Designing a minibinder against the delta subunit of coenzyme F420-reducing hydrogenase

A surface that mixes exposed hydrocarbon with charged groups poses two problems at once: a binder must cover the nonpolar side chains, and it must compensate any polar group that it strips of water. The site considered here, on the delta subunit of coenzyme F420-reducing hydrogenase from Methanobacteriales, is such a surface, formed mostly by loops and helices. Structures and outcomes alike are computed, so each verdict comes from a model's assessment of a predicted interface and not from an experiment.

The target sequence is: MPYDAEILVVGCGNILFKDDGFGPEVINALEDYFKDKEMPNDTMFIDAGTGATHFIFTLPHESWKKLIVVDVVEFDAEPGTLKIFSPYDMPRGAYENVHSWPVEEPLHDLAKDIEVVIVGCKPKEISAPNVEMGLSEPVKNAIPEAIEMILKEIGV

The starting binder, a helical protein of 88 residues, is: DDAEEIAVVLQLLQDAIIDYILAKRTGDEEYRQRFLRLIEQFRQNMRRIKDAETRKRAEQLIRMLAKRFMKNEEDAEEFRRLLEEALQ

The predicted pose of the binder on its target:
Amino acid sequence: MPYDAEILVVGCGNILFKDDGFGPEVINALEDYFKDKEMPNDTMFIDAGTGATHFIFTLPHESWKKLIVVDVVEFDAEPGTLKIFSPYDMPRGAYENVHSWPVEEPLHDLAKDIEVVIVGCKPKEISAPNVEMGLSEPVKNAIPEAIEMILKEIGV
Amino acid sequence: DDAEEIAVVLQLLQDAIIDYILAKRTGDEEYRQRFLRLIEQFRQNMRRIKDAETRKRAEQLIRMLAKRFMKNEEDAEEFRRLLEEALQ
């Protein structure tokens, strides 16, 4: 089993394209948070970049009980606003238009077997195809709250 | 154009890194063969970048991305060697 844990926290997106790097940056921040602390029981933090659909969400998940996806989500809110979604209550087109990669079917399939939540952040700007590294201020400022939300979802 | 050329090679690199990591974690030869194909496509697309400034910028971003993704992976030295060969 490539990711043999009960809880997976998966950061999705591309750090090259401004706010599309939110998921990966949150994973980096979580890893730093736990650098000198005891890791939560049977939990993995995974920076999936742009590969989550093909290589994480379709893997064998016999040990998984909960998947926490960290990503930007287009929804009606101010940039930097955080919200927890299920795969079933995502805004129409949220998956198709944000990352140009289809995650809807794999997440819906996983949700039949395990708990799936999305910790979504409203982006200010996604710079693709122009490479512009670094989060916008409102999205960067959302990271501490995103960490708190994820820790609560993990049960710490 | 220049932005698109950079984005293509960085996307190929990210896909290659993921298959490399999965090959190491699973021992599955299919992921290793996919990695080898992606690294070759990466090499070919790097060679298509003719503008020296664009190539230099791409190489800088490539090294940063590779370092970031491999920071937690055991035995990243093989990947770094293959990457440097592909950049020549």

A script chooses the substitutions, and each trial applies them to the best design so far, called the baseline.

Trial 1 changes leucine 61 to phenylalanine in the third helix of the starting binder, which the model cannot place reliably on the target. Computed binding goes down. The variant has no dependable placement either, so contacts cannot explain the difference.

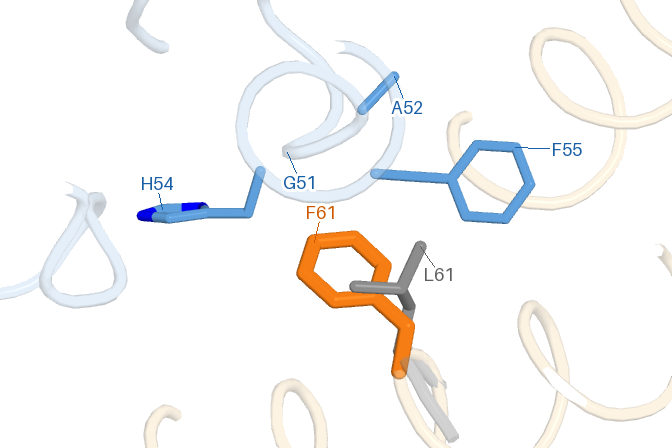
Leucine 61 to phenylalanine, with the old binder laid onto the new pose, the old side chain in gray, the new in orange, and target residues including His54 and Phe55 in blue. Here and below, any dashes link polar atoms that lie close in one sampled model; some don't hold up in repeat predictions, and the text doesn't count them.

Trial 2 changes leucine 22 to phenylalanine in the first helix and phenylalanine 69 to lysine in the third. Neither old residue has contacts that can be trusted. The variant is predicted to bind far more tightly and becomes the baseline. Phe22 rests against target Phe55, while Lys69 lies along target Ile15 and forms a salt bridge with target Asp47. An aromatic contact and a charge pair plausibly fix the orientation together, though their shares cannot be separated.

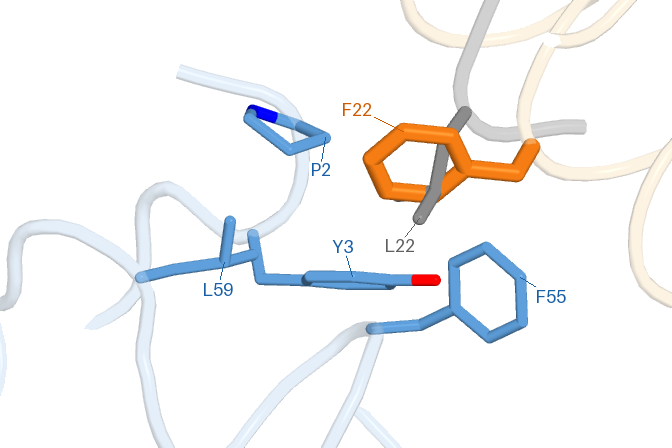
Leucine 22 to phenylalanine, with target Pro2, Tyr3, Phe55 and Leu59.

Trial 3 combines tyrosine 20 to phenylalanine, phenylalanine 22 to methionine and methionine 64 to arginine. Tyr20 has no lasting partner, Phe22 meets target Phe55, and Met64, in the third helix, meets target Met133. The calculation disfavors the set. Met22 and Arg64 keep those partners, but binder Asn72 loses a hydrogen bond to target Glu31.

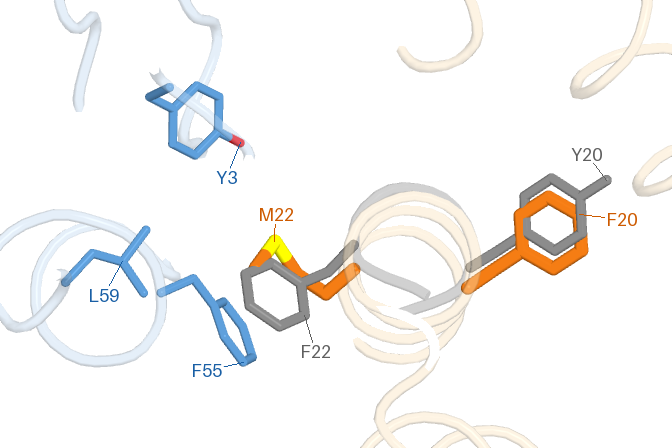
Phenylalanine 22 to methionine and tyrosine 20 to phenylalanine, with target Tyr3, Phe55 and Leu59.

Trial 4 isolates methionine 64 to arginine, at the contact with target Met133. Computed binding goes up, and the substitution is carried forward. The partner is unchanged, so the reason is uncertain, but arginine may cover it with its hydrocarbon stem while leaving its charge in water. The preceding loss therefore probably arises at binder position 20 or 22.

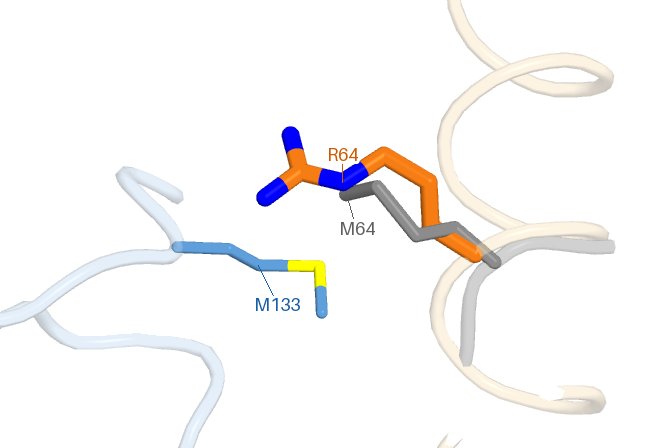
Methionine 64 to arginine, with target Met133.

Trial 5 changes arginine 25 to glycine, arginine 64 to glutamate and lysine 71 to arginine. On the target, first-helix Arg25 reaches Tyr3 and hydrogen-bonds to the backbone of Pro2. Arg64 covers target Met133, and Lys71, in a loop, bonds to target Asn28 and Asp32. Predicted binding is weaker. Arg71 pairs with both Glu31 and Asp32 of the target and Glu64 keeps its partner, but Gly25 only grazes Pro2. The lost side chain or the reversed charge at 64 may outweigh the added salt bridge.

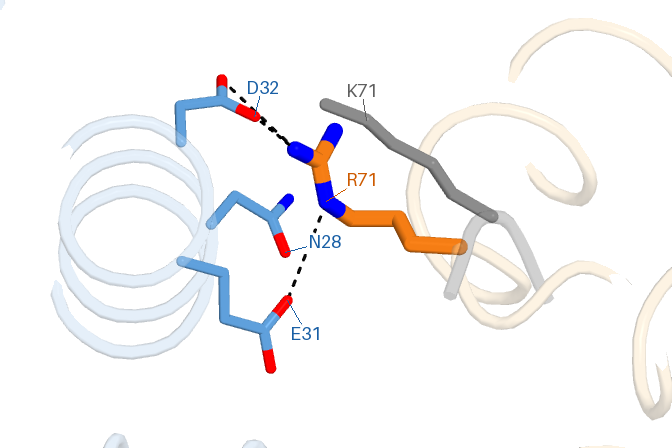
Lysine 71 to arginine, with target Asn28, Glu31 and Asp32.

Trial 6 introduces glutamine 14 to tyrosine, aspartate 15 to glutamine and lysine 71 to glutamine. In the first helix, Gln14 hydrogen-bonds to target Asn14 and lies against target Leu16, while Asp15 skims target Thr50. Lys71 holds target Asn28 and Asp32. Computed binding falls sharply. Tyr14 touches target Asn14, Ile15 and Gly49 without that hydrogen bond, Gln71 cannot form a salt bridge, and binder Ile18 and Phe22 leave target Phe55. Both polar and nonpolar losses probably contribute.

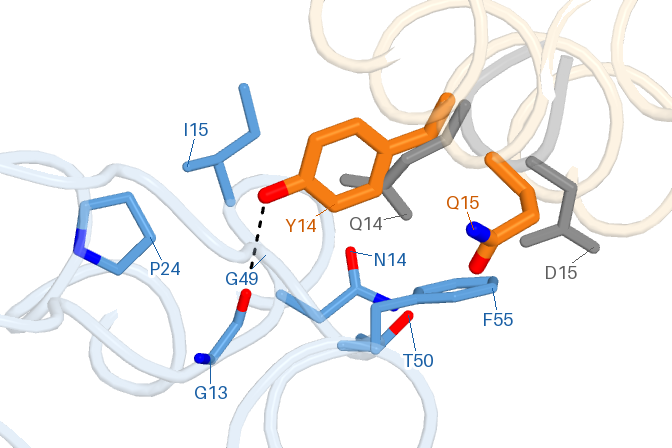
Glutamine 14 to tyrosine and aspartate 15 to glutamine, with target Asn14, Ile15, Gly49, Thr50 and Phe55.

Trial 7 changes glutamine 11 to serine, arginine 64 to isoleucine and leucine 65 to aspartate. Gln11 bonds to target Asn14 and touches target Leu16 and Phe17, Arg64 meets target Met133, and Leu65 covers target Ile15 and Leu16. By the model, this variant is far less likely to bind. The binder shifts, Ser11 only brushes target Thr50, and positions 64 and 65 disengage. Aspartate is a plausible cause, since burying a charge against hydrocarbon is costly.

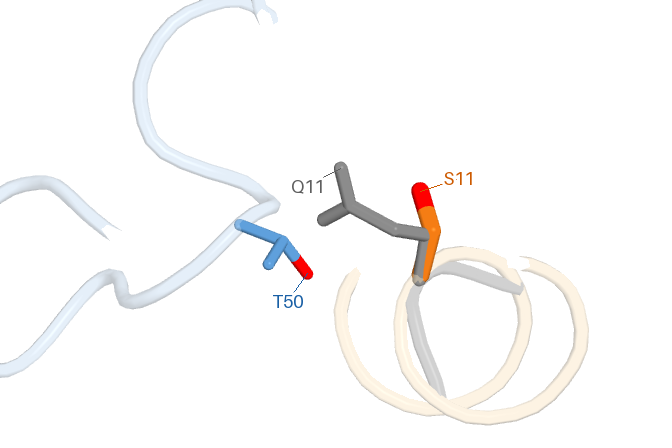
Glutamine 11 to serine, with target Thr50 and the old binder laid onto the new pose.

Trial 8 brings phenylalanine 22 to tryptophan, arginine 25 to methionine and arginine 64 to isoleucine. The old residues' target partners are, respectively, Phe55, Pro2 with Tyr3, and Met133. Computed binding drops. Trp22 spreads across target Pro2, Phe55 and Leu59, but Met25 cannot supply the backbone hydrogen bond and Ile64 scarcely reaches its partner. Binder Arg68 and Lys71 also each lose a salt bridge, so wider packing apparently fails to repay the polar losses.

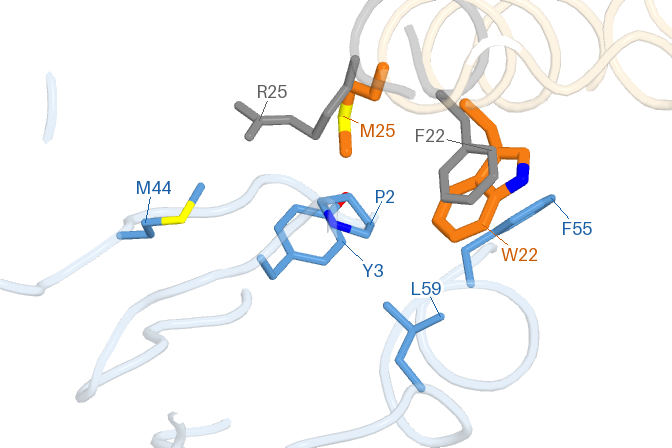
Phenylalanine 22 to tryptophan and arginine 25 to methionine, with target Pro2, Tyr3, Phe55 and Leu59.

Trial 9 pairs arginine 25 to glycine with arginine 68 to lysine. Arg25 holds target Pro2 and Tyr3. Arg68, in the third helix, bridges to the target's Glu25 and Asp47, touches its Asn28 and bonds to its Pro24 backbone. The calculation strongly disfavors the pair. The binder moves, Lys68 finds no stable partner, and Gly25 hardly reaches Pro2. Weakening two separate anchors at once may let the interface slip.

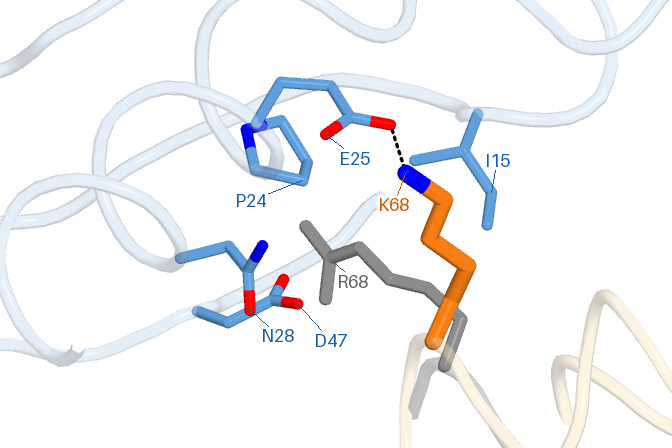
Arginine 68 to lysine, with target Pro24, Glu25, Asn28 and Asp47.

Trial 10 changes glutamine 11 to tyrosine, leucine 61 to tyrosine and leucine 65 to isoleucine. Gln11 and Leu65 share the target loop from Asn14 to Phe17, and Leu61 grazes target Val131 and Met133. Predicted binding is much weaker, and the model no longer settles on a placement. Crowding by the larger rings is conceivable, but there are no contacts to confirm it.

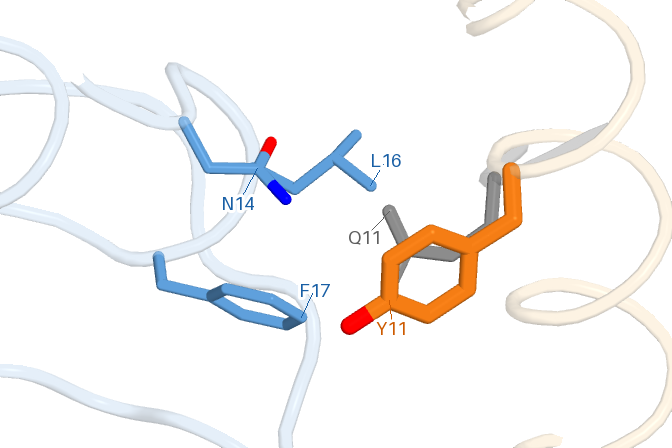
Glutamine 11 to tyrosine, with target Asn14, Leu16 and Phe17.

Trial 11 combines tyrosine 31 to glutamine, arginine 68 to lysine and lysine 69 to arginine. Tyr31, in the second helix, touches target Phe55, while the basic pair engages target Glu25 and Asp47. Computed binding is essentially unchanged, and the baseline stays. Gln31 still meets Phe55, Lys68 pairs with Glu25, and Arg69 pairs with Asp47. Positive charge seems to matter more here than which residue carries it, and Lys68 is evidently not always harmful.

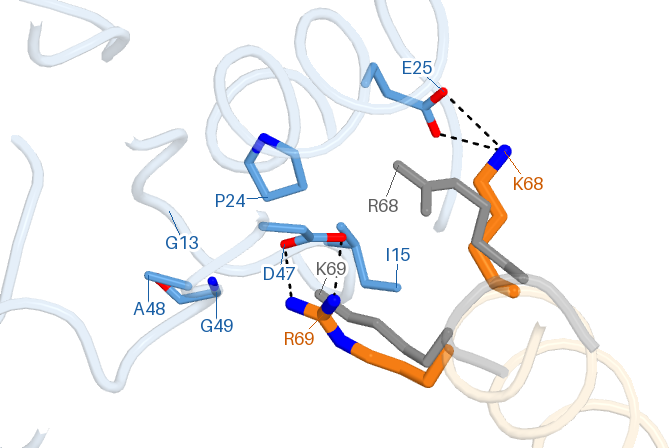
Arginine 68 to lysine and lysine 69 to arginine, with target Ile15, Glu25 and Asp47.

Trial 12 changes aspartate 15 to tyrosine and leucine 61 to valine. Asp15 lightly touches target Thr50, as Leu61 does target Val131 and Met133. The variant is predicted to bind far more weakly. Tyr15 gains target Gly51 and Phe55, and Val61 rests on Val131, but binder Leu10 and Gln11 lose contacts. The new packing may come at the expense of the first helix's fit.

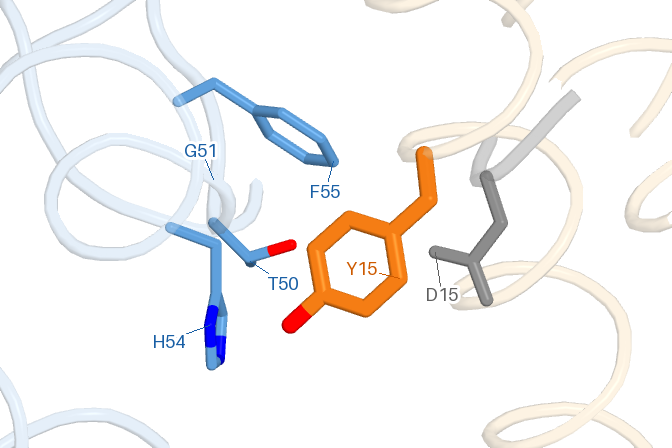
Aspartate 15 to tyrosine, with target Thr50, Gly51, His54 and Phe55.

Trial 13 introduces alanine 7 to tryptophan, arginine 68 to lysine and lysine 69 to asparagine. Ala7, early in the first helix, skims target Pro129 and Val131, and the basic pair holds target Glu25 and Asp47. Computed binding goes down steeply, leaving no reliable placement to interpret. The bulk of Trp7 and the missing charge at 69 are both possible causes.

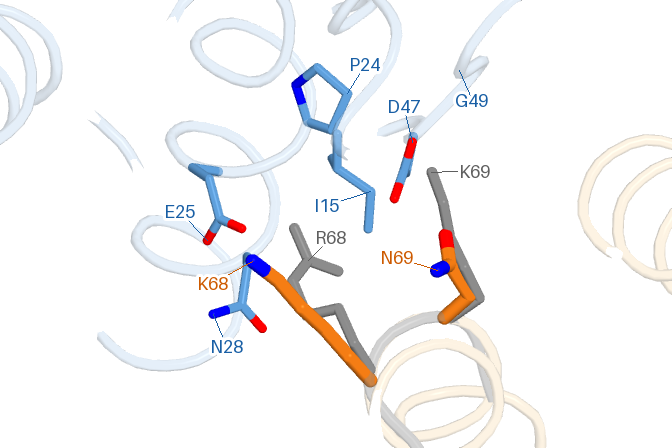
Arginine 68 to lysine and lysine 69 to asparagine, laid onto the earlier design's pose, with target Ile15, Glu25 and Asp47.

Trial 14 changes alanine 7 to leucine, isoleucine 18 to leucine and lysine 71 to arginine. Ala7 just reaches target Pro129 and Val131, Ile18 lies on target Phe55, and Lys71 bonds to target Asn28 and Asp32. The calculation favors this variant, which becomes the baseline. Leu7 fits against target Phe17 and Val131, and Leu18 retains Phe55. Arg71 keeps its partners and adds a salt bridge to target Glu31, despite the nearby positive charge of target Lys35. Better nonpolar coverage and charge pairing probably offset binder Gln11's lost contacts with target Asn14 and Phe17, but no single substitution can be credited.

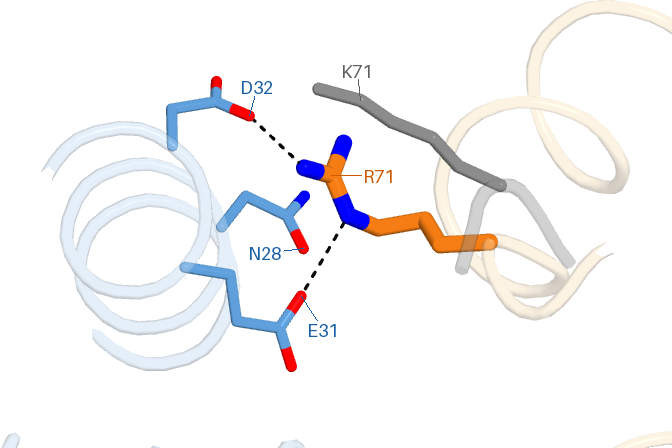
Lysine 71 to arginine, with target Asn28, Glu31 and Asp32.

Trial 15 pairs arginine 64 to alanine with leucine 65 to methionine. Arg64 covers target Met133, and Leu65 covers target Ile15 and Leu16. By the model, binding becomes less likely. Ala64 still touches Met133, while Met65 keeps Ile15 but trades Leu16 for Met133. Binder Gln14 also leaves target Leu16, whose reduced coverage may explain part of the loss.

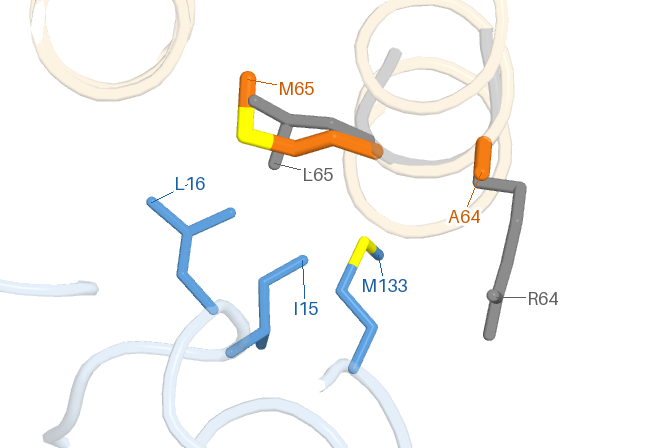
Leucine 65 to methionine and arginine 64 to alanine, with target Ile15, Leu16 and Met133.

Trial 16 changes arginine 25 to glycine and arginine 47 to glutamine. Arg25 grips target Pro2 and Tyr3, whereas Arg47, in the second helix, has no regular partner. Computed binding falls a long way. Gln47 remains unengaged, Gly25 only brushes Pro2, and binder Tyr31 and Arg71 lose polar bonds. Glycine is the likelier cause, since it removes contacts and tends to destabilize helices, although it is never tested alone.

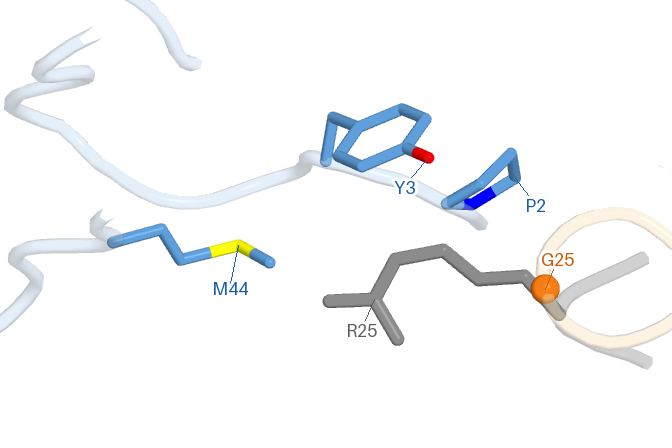
Arginine 25 to glycine, with target Pro2, Tyr3 and Met44.

Trial 17 combines phenylalanine 22 to tyrosine, at target Phe55, with arginine 25 to histidine, at target Pro2 and Tyr3. Predicted binding holds about level, and the baseline is retained. Tyr22 contacts target Tyr3, Phe55 and Leu59, and His25 contacts target Tyr3 and Met44. This broader packing may compensate for the lost hydrogen bond to the target backbone.

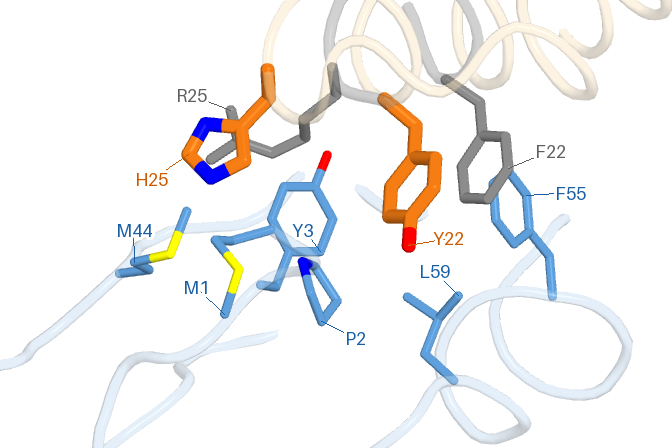
Arginine 25 to histidine and phenylalanine 22 to tyrosine, with target Tyr3, Met44, Phe55 and Leu59.

Trial 18 changes aspartate 19 to asparagine and phenylalanine 22 to lysine. Both old residues meet target Phe55, Asp19 only marginally. The variant is heavily disfavored by the calculation. Asn19 makes no lasting contact, and although Lys22 still reaches Phe55, binder Arg25 and Tyr31 lose their hydrogen bonds. A flexible, charged chain probably replaces a ring poorly on this nonpolar patch.

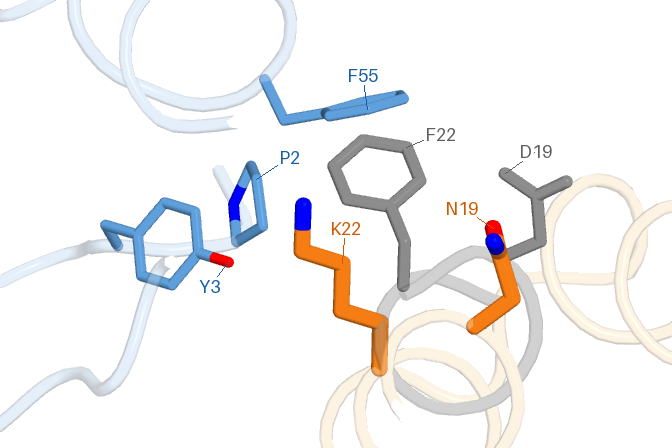
Phenylalanine 22 to lysine and aspartate 19 to asparagine, with target Pro2, Tyr3 and Phe55.

The best design overall is that of trial 14, which has a confidently modelled interface and is predicted to bind far more tightly than the start. It carries Leu7, Leu18, Phe22, Arg64, Lys69 and Arg71 in place of the original residues.

Its sequence is: DDAEEILVVLQLLQDAILDYIFAKRTGDEEYRQRFLRLIEQFRQNMRRIKDAETRKRAEQLIRRLAKRKMRNEEDAEEFRRLLEEALQ

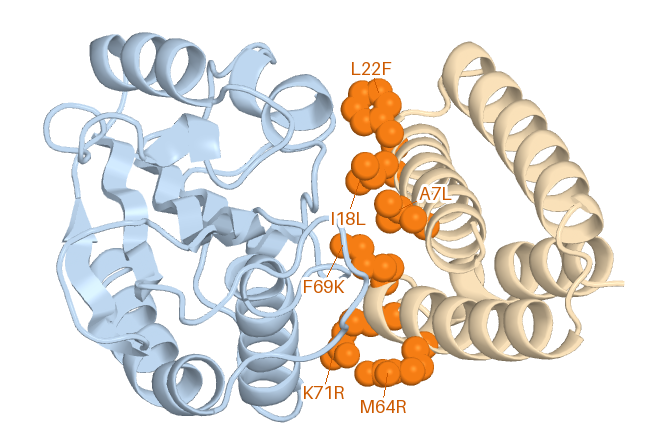
The final complex, with the target in pale blue, the binder in pale orange and the side chains that differ from the start as orange spheres.

The predictions favor a binder that covers two nonpolar patches. Target Phe55 is best met by an aromatic residue at binder position 22, phenylalanine or possibly tyrosine, supported by Leu18 and Tyr31. Target Ile15, Leu16, Phe17 and Val131 are covered by leucines at 7, 10 and 65. Beside them, arginine is favored over methionine at 64, against target Met133, the only gain traced to a single substitution.

Around these patches, the model favors positive side chains at 68, 69 and 71, facing target Glu25, Asp47, and Glu31 with Asp32, respectively. The favored designs also keep Gln14 hydrogen-bonded to target Asn14, and arginine at 25 against the target's N-terminal segment, where histidine appears tolerable alongside Tyr22. With the caution that these substitutions come in groups, the predictions argue against glycine at 25, charge at 22 or 65, neutral residues at 69 or 71, and large rings at 7, 11, 14, 15 or 61.